User: The target is a PPC domain-containing protein from Bacillota: MANLYVKKMEGHSGRRLAFRLAYGCDLLEALQGIVEEADVLFGSINFLGAVQKARVGYYLQDEKRFITLDLDEPMEILSGLGNVSLKDGKPFVHAHVTFLDRTGTIRGGHLLPGTIVFAGEVFIEELELPAPPERVDDPVTGLSLWE

The starting antibody Fv, numbered sequentially along each chain, is: VH: QVQLVQSGAEVKKPGSSVKVSCKASGYTFSSHMMHWVRQAPGQGLEWIGYIWPLYEFIEYNQKFKDKATITADESTNTAYMELSSLRSEDTAVYYCARMQGDDDYWGQGTLVTVSS VL: DIQMTQSPSTLSASVGDRVTITCSASSSLFDVHWYQQKPGKAPKLLIYTTTTLQSGVPARFSGSGSGTEFTLTISSLQPDDFATYYCHQSSSSIWTFGQGTKVEVK

Structure prediction before any mutation:
Amino acid sequence: MANLYVKKMEGHSGRRLAFRLAYGCDLLEALQGIVEEADVLFGSINFLGAVQKARVGYYLQDEKRFITLDLDEPMEILSGLGNVSLKDGKPFVHAHVTFLDRTGTIRGGHLLPGTIVFAGEVFIEELELPAPPERVDDPVTGLSLWE
Amino acid sequence: QVQLVQSGAEVKKPGSSVKVSCKASGYTFSSHMMHWVRQAPGQGLEWIGYIWPLYEFIEYNQKFKDKATITADESTNTAYMELSSLRSEDTAVYYCARMQGDDDYWGQGTLVTVSS
Amino acid sequence: DIQMTQSPSTLSASVGDRVTITCSASSSLFDVHWYQQKPGKAPKLLIYTTTTLQSGVPARFSGSGSGTEFTLTISSLQPDDFATYYCHQSSSSIWTFGQGTKVEVK
Repeated sequence: MANLYVKKMEGHSGRRLAFRLAYGCDLLEALQGIVEEADVLFGSINFLGAVQKARVGYYLQDEKRFITLDLDEPMEILSGLGNVSLKDGKPFVHAHVTFLDRTGTIRGGHLLPGTIVFAGEVFIEELELPAPPERVDDPVTGLSLWE
Repeated sequence: QVQLVQSGAEVKKPGSSVKVSCKASGYTFSSHMMHWVRQAPGQGLEWIGYIWPLYEFIEYNQKFKDKATITADESTNTAYMELSSLRSEDTAVYYCARMQGDDDYWGQGTLVTVSS
Repeated sequence: DIQMTQSPSTLSASVGDRVTITCSASSSLFDVHWYQQKPGKAPKLLIYTTTTLQSGVPARFSGSGSGTEFTLTISSLQPDDFATYYCHQSSSSIWTFGQGTKVEVK
């Protein structure tokens, strides 16, 4: 039987951090700055709030590349889910978002630069590991994944 | 202290290319977006695009997508912008900058002159 | 692209004058930013997010506006304020500047 996972990690809960995001900031840039300042090496991220506009990616699995979707309108952040892990020895944020637009339609995708915060509330939970993983290129998927 | 130091002025013939460098110091290079902005003589500012090295993300103003190629070398903390198929209209001062939010860090500018 | 149109393009003023520069956007924006540029120098950020003064910028500078209309005001022009001013938006995926307003000595 093939393995159910490629990598198993077990550690202990570290800090629990909470932040209120600055109005008008780029959402991904703000999350990156937070994890770098706090020196978060590995952890989960969740957030909610509202954006002035958004930019998200969709991964074309056949072509192994992202396409970009511009969602140029104010929206609610119904859920933001992500993690922080090391890439090239630095904290790196990977996040997905779901939005509610003014018509009640759900939209979302892979968080990209160009998503501008109206209001945001963020929780980060660290996972303390003896050897935090690094993200490296995975030739099977074309994505940067934990090793 | 954040500092952006650009390569020196260039004089180029039409049809050639030029690669402008921007060496950064005083901050974690890969963790911040680096923008490129140009200003033709006597004209206003035009945004060209940016690179965010850590995320390997590059955005271009559509006007410059076929003209400019933005890259970075994290080992030397240097951003590059290459302009191809130069024409006289590409004569301008080219700036690198950190300009997200309240960031206000600019290189000294690189004059690229395209003439026969 | 969101077009940014400044008015006036050139303004002649004397020290002590109240100077008002407007910036009109082709689509509604939440905020604009204002830059000052002197000949041979890189631009300098004066105001970000419409109303917030950058550190070290004198209180005689102020910003206001919303939607498609934004204003930079210099309450009492000083000799150091003769320069070109640009409004700027970073809300869309393609960033744009106004064409500039040159403030000249009268």

Reply: None of these binders has been made or tested, so all structures and binding effects are predictions.

User: The first design is H:Tyr55Met + H:Phe57Gln, in the heavy chain. H:Tyr55 rests against target Leu28, Gln32 and Phe92 and hydrogen-bonds to Gln32 and the Val93 backbone, while H:Phe57 covers target Leu112 and Pro113. Is it worth synthesizing for tighter binding?

Reply: No, it is predicted to bind far worse. No reliable pose emerges, so the new contacts are unknown. Removing both rings probably costs CDR-H2 much of its grip.

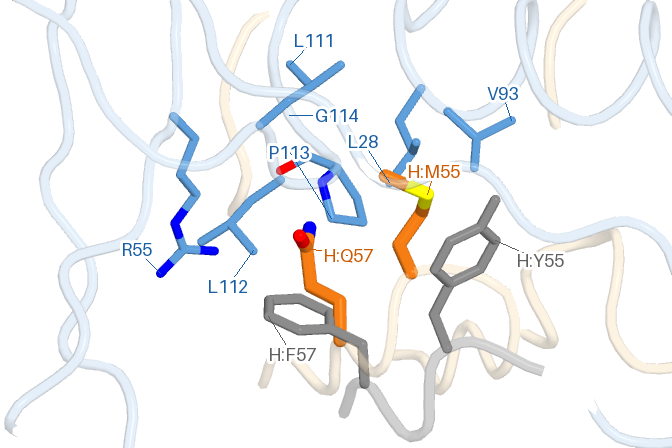
H:Tyr55Met + H:Phe57Gln laid onto the earlier pose, with old side chains gray, new ones orange, and target residues including Leu28, Val93 and Pro113 blue. Here and below, any dashes link polar atoms that lie close in one sampled model; the text counts only contacts that most of the models share.

User: H:His32 has no steady contact, and light-chain L:Ser93 grazes target Arg55 and Asp70. Does H:His32Arg + L:Ser93Thr hold on as well as before?

Reply: Yes, and the prediction is even better, making this the baseline. H:Arg32 brushes target Gly33 and Glu36, and L:Thr93 brushes Lys53, Arg55 and Asp70. Positive charge near Glu36 may help, but such faint contacts don't explain the gain or single out either substitution.

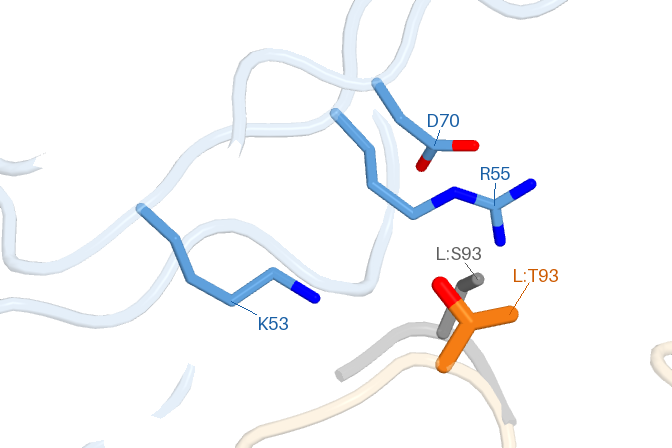
L:Ser93Thr beside target Lys53, Arg55 and Asp70.

User: In CDR-H1, H:Met33 lies against target Pro113. Is H:Met33Tyr harmful or helpful?

Reply: Harmful, according to the prediction. The tyrosine keeps Pro113, reaches target Glu29 and hydrogen-bonds to Asp26. However, H:Thr28 loses its bond to target Glu36, and H:Leu54 leaves Lys87. The bulky ring seems to shift neighbouring contacts.

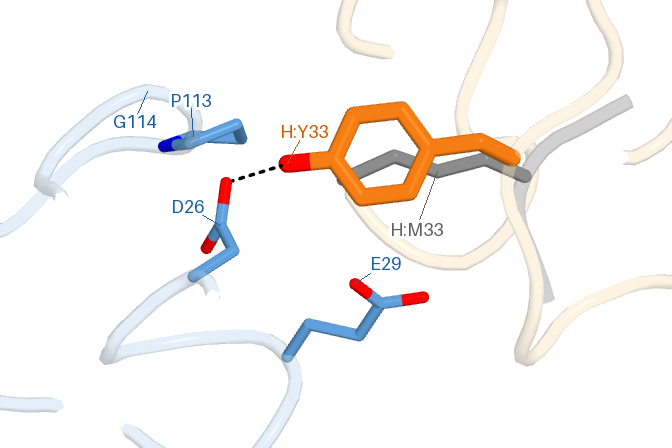
H:Met33Tyr with target Asp26, Glu29 and Pro113.

User: H:Met33Tyr + H:Gln100Asn replaces that methionine along with a CDR-H3 glutamine that hydrogen-bonds to target Glu29. Is complex formation favoured or disfavoured?

Reply: Strongly disfavoured, as modelled. H:Tyr33 bonds to target Asp26 and the Gly114 backbone, but the same bonds to Glu36 and Lys87 disappear. The shorter H:Asn100 hardly reaches Glu29, which may compound the damage.

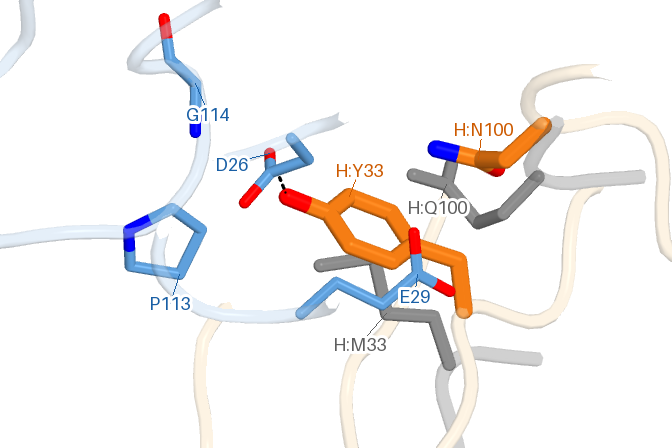
H:Met33Tyr + H:Gln100Asn near target Asp26, Glu29, Pro113 and Gly114.

User: H:Tyr50 grazes target Pro113. H:Leu54 sits against target Lys87 and Phe92, its backbone hydrogen-bonded to Lys87. Would H:Tyr50Phe + H:Leu54Lys be a stronger or weaker candidate?

Reply: Far weaker, the prediction suggests, with no dependable pose. A lysine beside target Lys87 could be repelled, though the lost tyrosine hydroxyl may also matter.

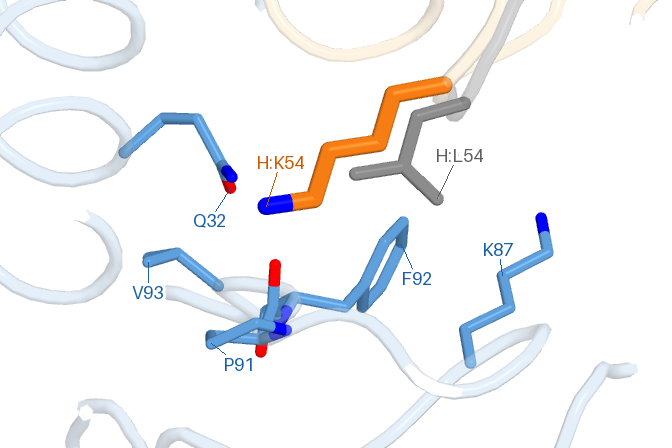
H:Leu54Lys laid onto the earlier pose, near target Gln32, Lys87 and Phe92.

User: Does H:Tyr55Met alone, replacing the tyrosine bonded to target Gln32 and Val93, strengthen or weaken the complex?

Reply: It weakens the predicted complex. Methionine still fits against target Leu28, Gln32 and Phe92 but makes neither hydrogen bond. This site apparently wants a polar tip as well as hydrophobic bulk.

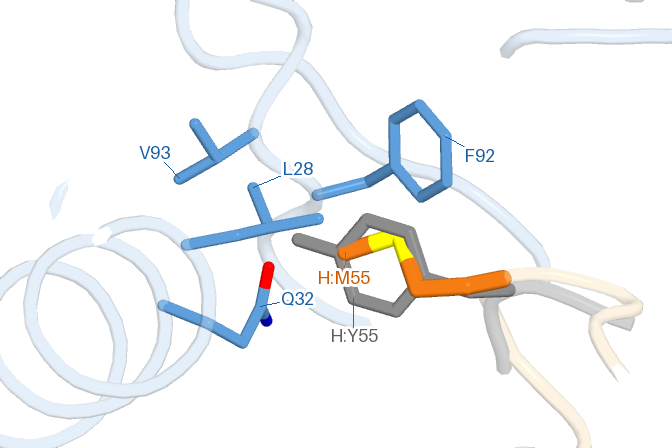
H:Tyr55Met among target Leu28, Gln32, Phe92 and Val93.

User: H:Ser31 hydrogen-bonds to target Glu36, and H:Glu56 forms a salt bridge with target Lys87. Is H:Ser31Leu + H:Glu56Asp worth making for tighter binding?

Reply: No, it is expected to bind much worse. H:Leu31 touches Glu36 without bonding to it, and the shorter H:Asp56 makes no steady contact. Both lost polar interactions plausibly contribute, in unknown shares.

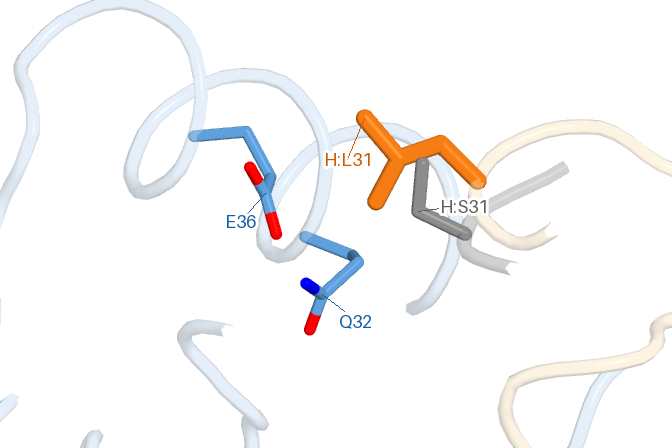
H:Ser31Leu beside target Gln32 and Glu36.

User: H:Gly101 in CDR-H3 has no lasting contact with the target. Does H:Gly101Leu hold on as well as the baseline?

Reply: Yes, and it is computed to hold better, so it becomes the baseline. The leucine settles onto target Gly24 and Cys25, probably burying strand surface that glycine leaves uncovered.

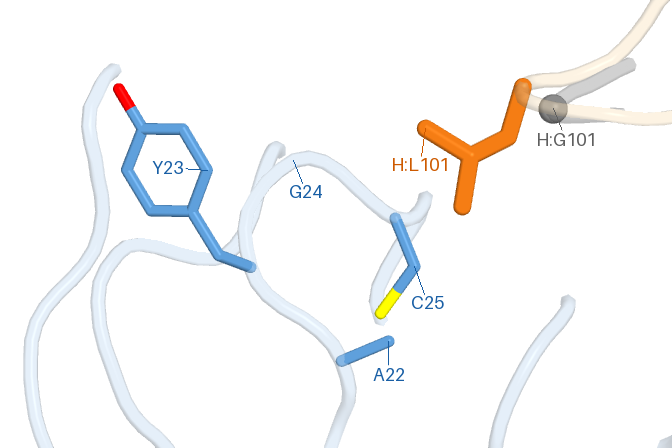
H:Gly101Leu with target Ala22, Tyr23, Gly24 and Cys25.

User: On this baseline, H:Met33 still meets target Pro113. Is H:Met33Tyr harmful or helpful here?

Reply: Harmful again in the prediction. The tyrosine bonds to target Asp26 and the Gly114 backbone, but H:Thr28 loses Glu36 and Lys90, and H:Tyr55 no longer presses against Gln32. Local gains seem to be outweighed by disturbance nearby.

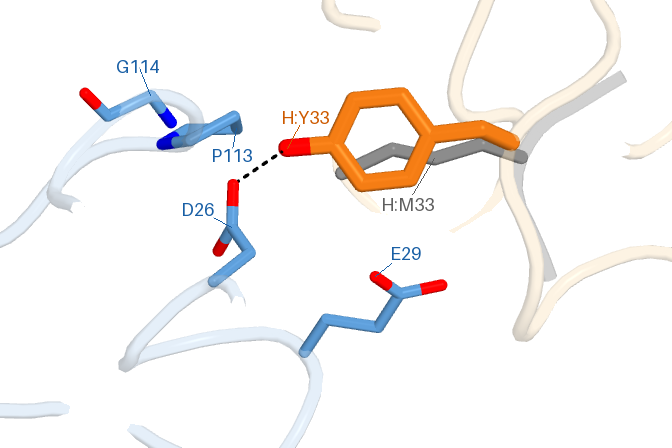
H:Met33Tyr near target Asp26, Glu29, Pro113 and Gly114.

User: H:Gln100 bonds to target Glu29, and the backbone of L:Ser91 in CDR-L3 bonds to target Lys53. Does H:Gln100Met + L:Ser91Tyr favour or disfavour complex formation?

Reply: It is predicted to favour it, and both substitutions join the baseline. H:Met100 gives up the hydrogen bond but stays against Glu29. L:Tyr91 keeps its backbone bond and lays its ring along target Gln52 and Lys53. Broader packing is a likely reason, though neither substitution can be credited alone.

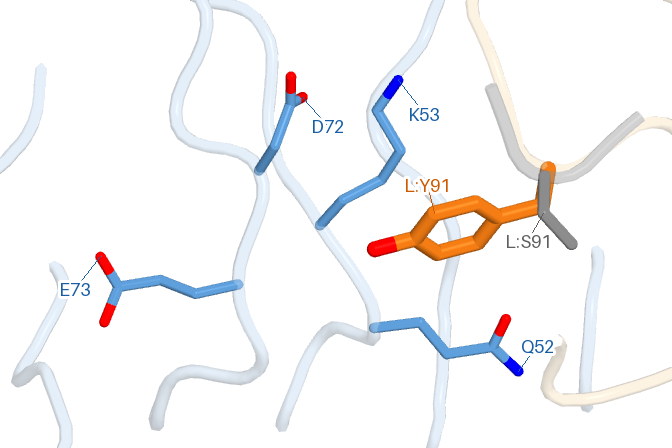
L:Ser91Tyr with target Gln52, Lys53, Asp72 and Glu73.

User: H:Met33 now touches target Glu29 as well as Pro113. Would H:Met33Gln be a stronger or weaker candidate?

Reply: Neither; predicted binding is about equal, and the baseline keeps methionine. Glutamine only skims target Asp26 and Pro113, suggesting that a slim, flexible shape matters more here than close packing.

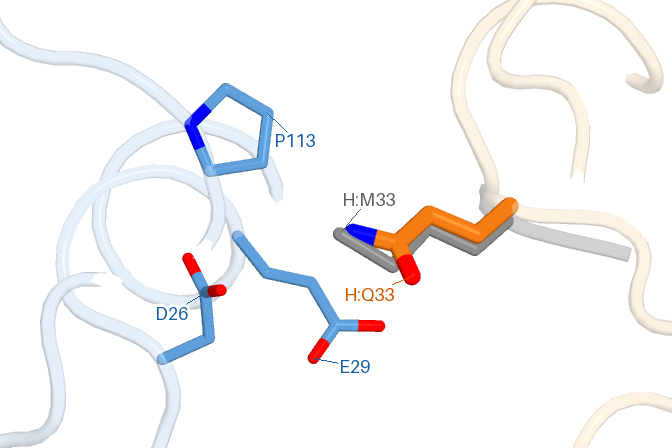
H:Met33Gln beside target Asp26, Glu29 and Pro113.

User: H:Ser31 rests on target Gln32 and bonds to Glu36. Does H:Ser31Asp strengthen or weaken the complex?

Reply: It greatly weakens the modelled complex. Aspartate puts a negative charge against Glu36, and H:Leu54 loses its hold on target Lys87. Trading a hydrogen bond for repulsion is the probable cause.

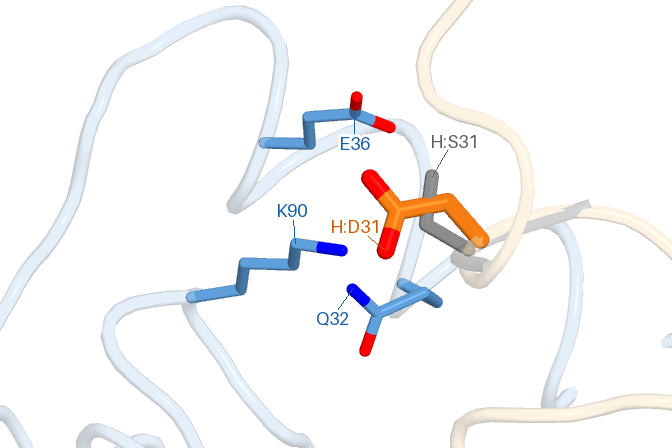
H:Ser31Asp with target Gln32, Glu36 and Lys90.

User: H:Arg32 lightly touches target Gln32, Gly33 and Glu36, while H:Trp52 nestles against Leu28, Glu29, Gln32 and Pro113. Is H:Arg32Ser + H:Trp52Glu worth synthesizing to tighten binding?

Reply: No, computed binding is far worse. H:Glu52 retains only Pro113, and H:Ser32 just grazes Glu29. Swapping a broad ring for an acid near target Glu29 looks costly, but losing the arginine may contribute.

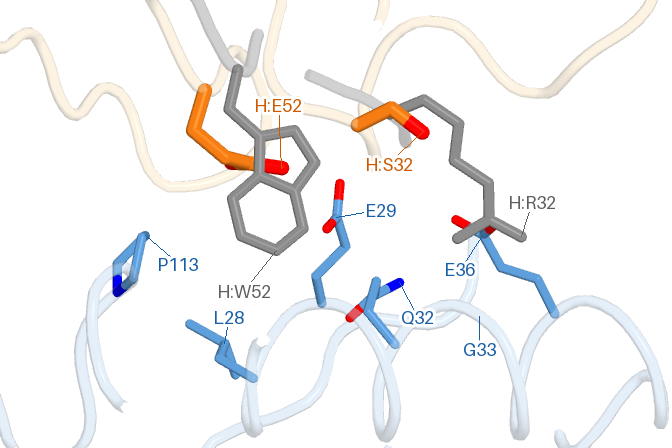
H:Arg32Ser + H:Trp52Glu near target Leu28, Glu29, Gln32, Glu36 and Pro113.

User: H:Leu54 contacts target Lys87 and Phe92, and L:Ser90 skims target Ile116. Does H:Leu54Pro + L:Ser90Glu hold on as well as before?

Reply: No, it is predicted to hold much less well. H:Pro54 loses the backbone bond to Lys87 and scarcely reaches either partner, while L:Glu90 still only skims Ile116. Proline may distort CDR-H2, although a penalty from the added charge cannot be excluded.

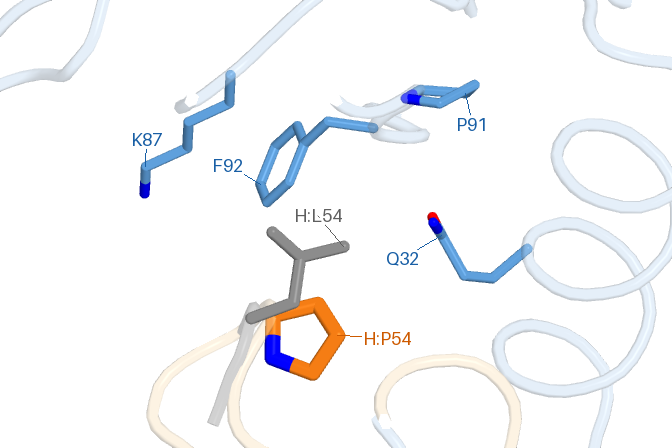
H:Leu54Pro beside target Gln32, Lys87, Pro91 and Phe92.

User: Which design is best overall?

Reply: The one carrying H:His32Arg + H:Gln100Met + H:Gly101Leu + L:Ser91Tyr + L:Ser93Thr. It is predicted to bind far better than the start, with a confidently modelled interface.

Its sequence is: VH: QVQLVQSGAEVKKPGSSVKVSCKASGYTFSSRMMHWVRQAPGQGLEWIGYIWPLYEFIEYNQKFKDKATITADESTNTAYMELSSLRSEDTAVYYCARMMLDDDYWGQGTLVTVSS VL: DIQMTQSPSTLSASVGDRVTITCSASSSLFDVHWYQQKPGKAPKLLIYTTTTLQSGVPARFSGSGSGTEFTLTISSLQPDDFATYYCHQSYSTIWTFGQGTKVEVK

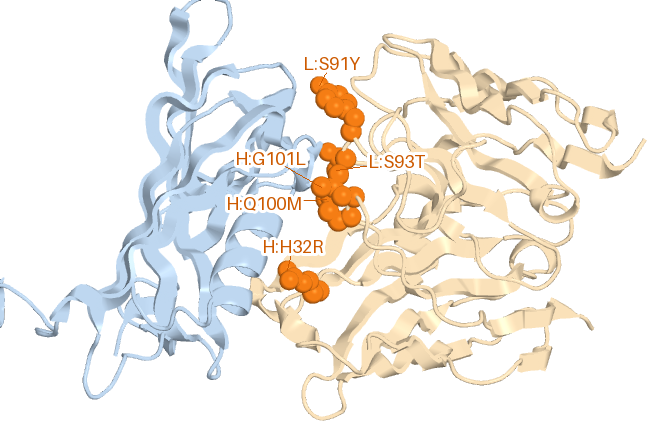
The final complex, with the target pale blue, the binder pale orange and side chains that differ from the start as orange spheres.

User: What does this target want from a binder?

Reply: The predictions favour an aromatic core in CDR-H2. H:Trp52 lies against the target helix bearing Leu28, Glu29 and Gln32, H:Phe57 covers Pro113, and H:Tyr55 supplies both packing and hydrogen bonds. Beside them, hydrophobic H:Leu54 and the long acidic H:Glu56 suit target Lys87 and its surroundings. Of these, only H:Tyr55 is examined alone.

They also favour a small hydrogen-bond donor at H:31 facing target Glu36, a flexible methionine or glutamine at H:33, and leucine at H:101 covering target Gly24 and Cys25. H:Met100 with L:Tyr91, and H:Arg32 with L:Thr93, are favoured as pairs.

They disfavour aspartate at H:31, methionine at H:55, and tyrosine at H:33 despite its extra bonds. Paired substitutions also suggest avoiding an acid at H:52, lysine or proline at H:54, and shorter side chains at H:56 and H:100.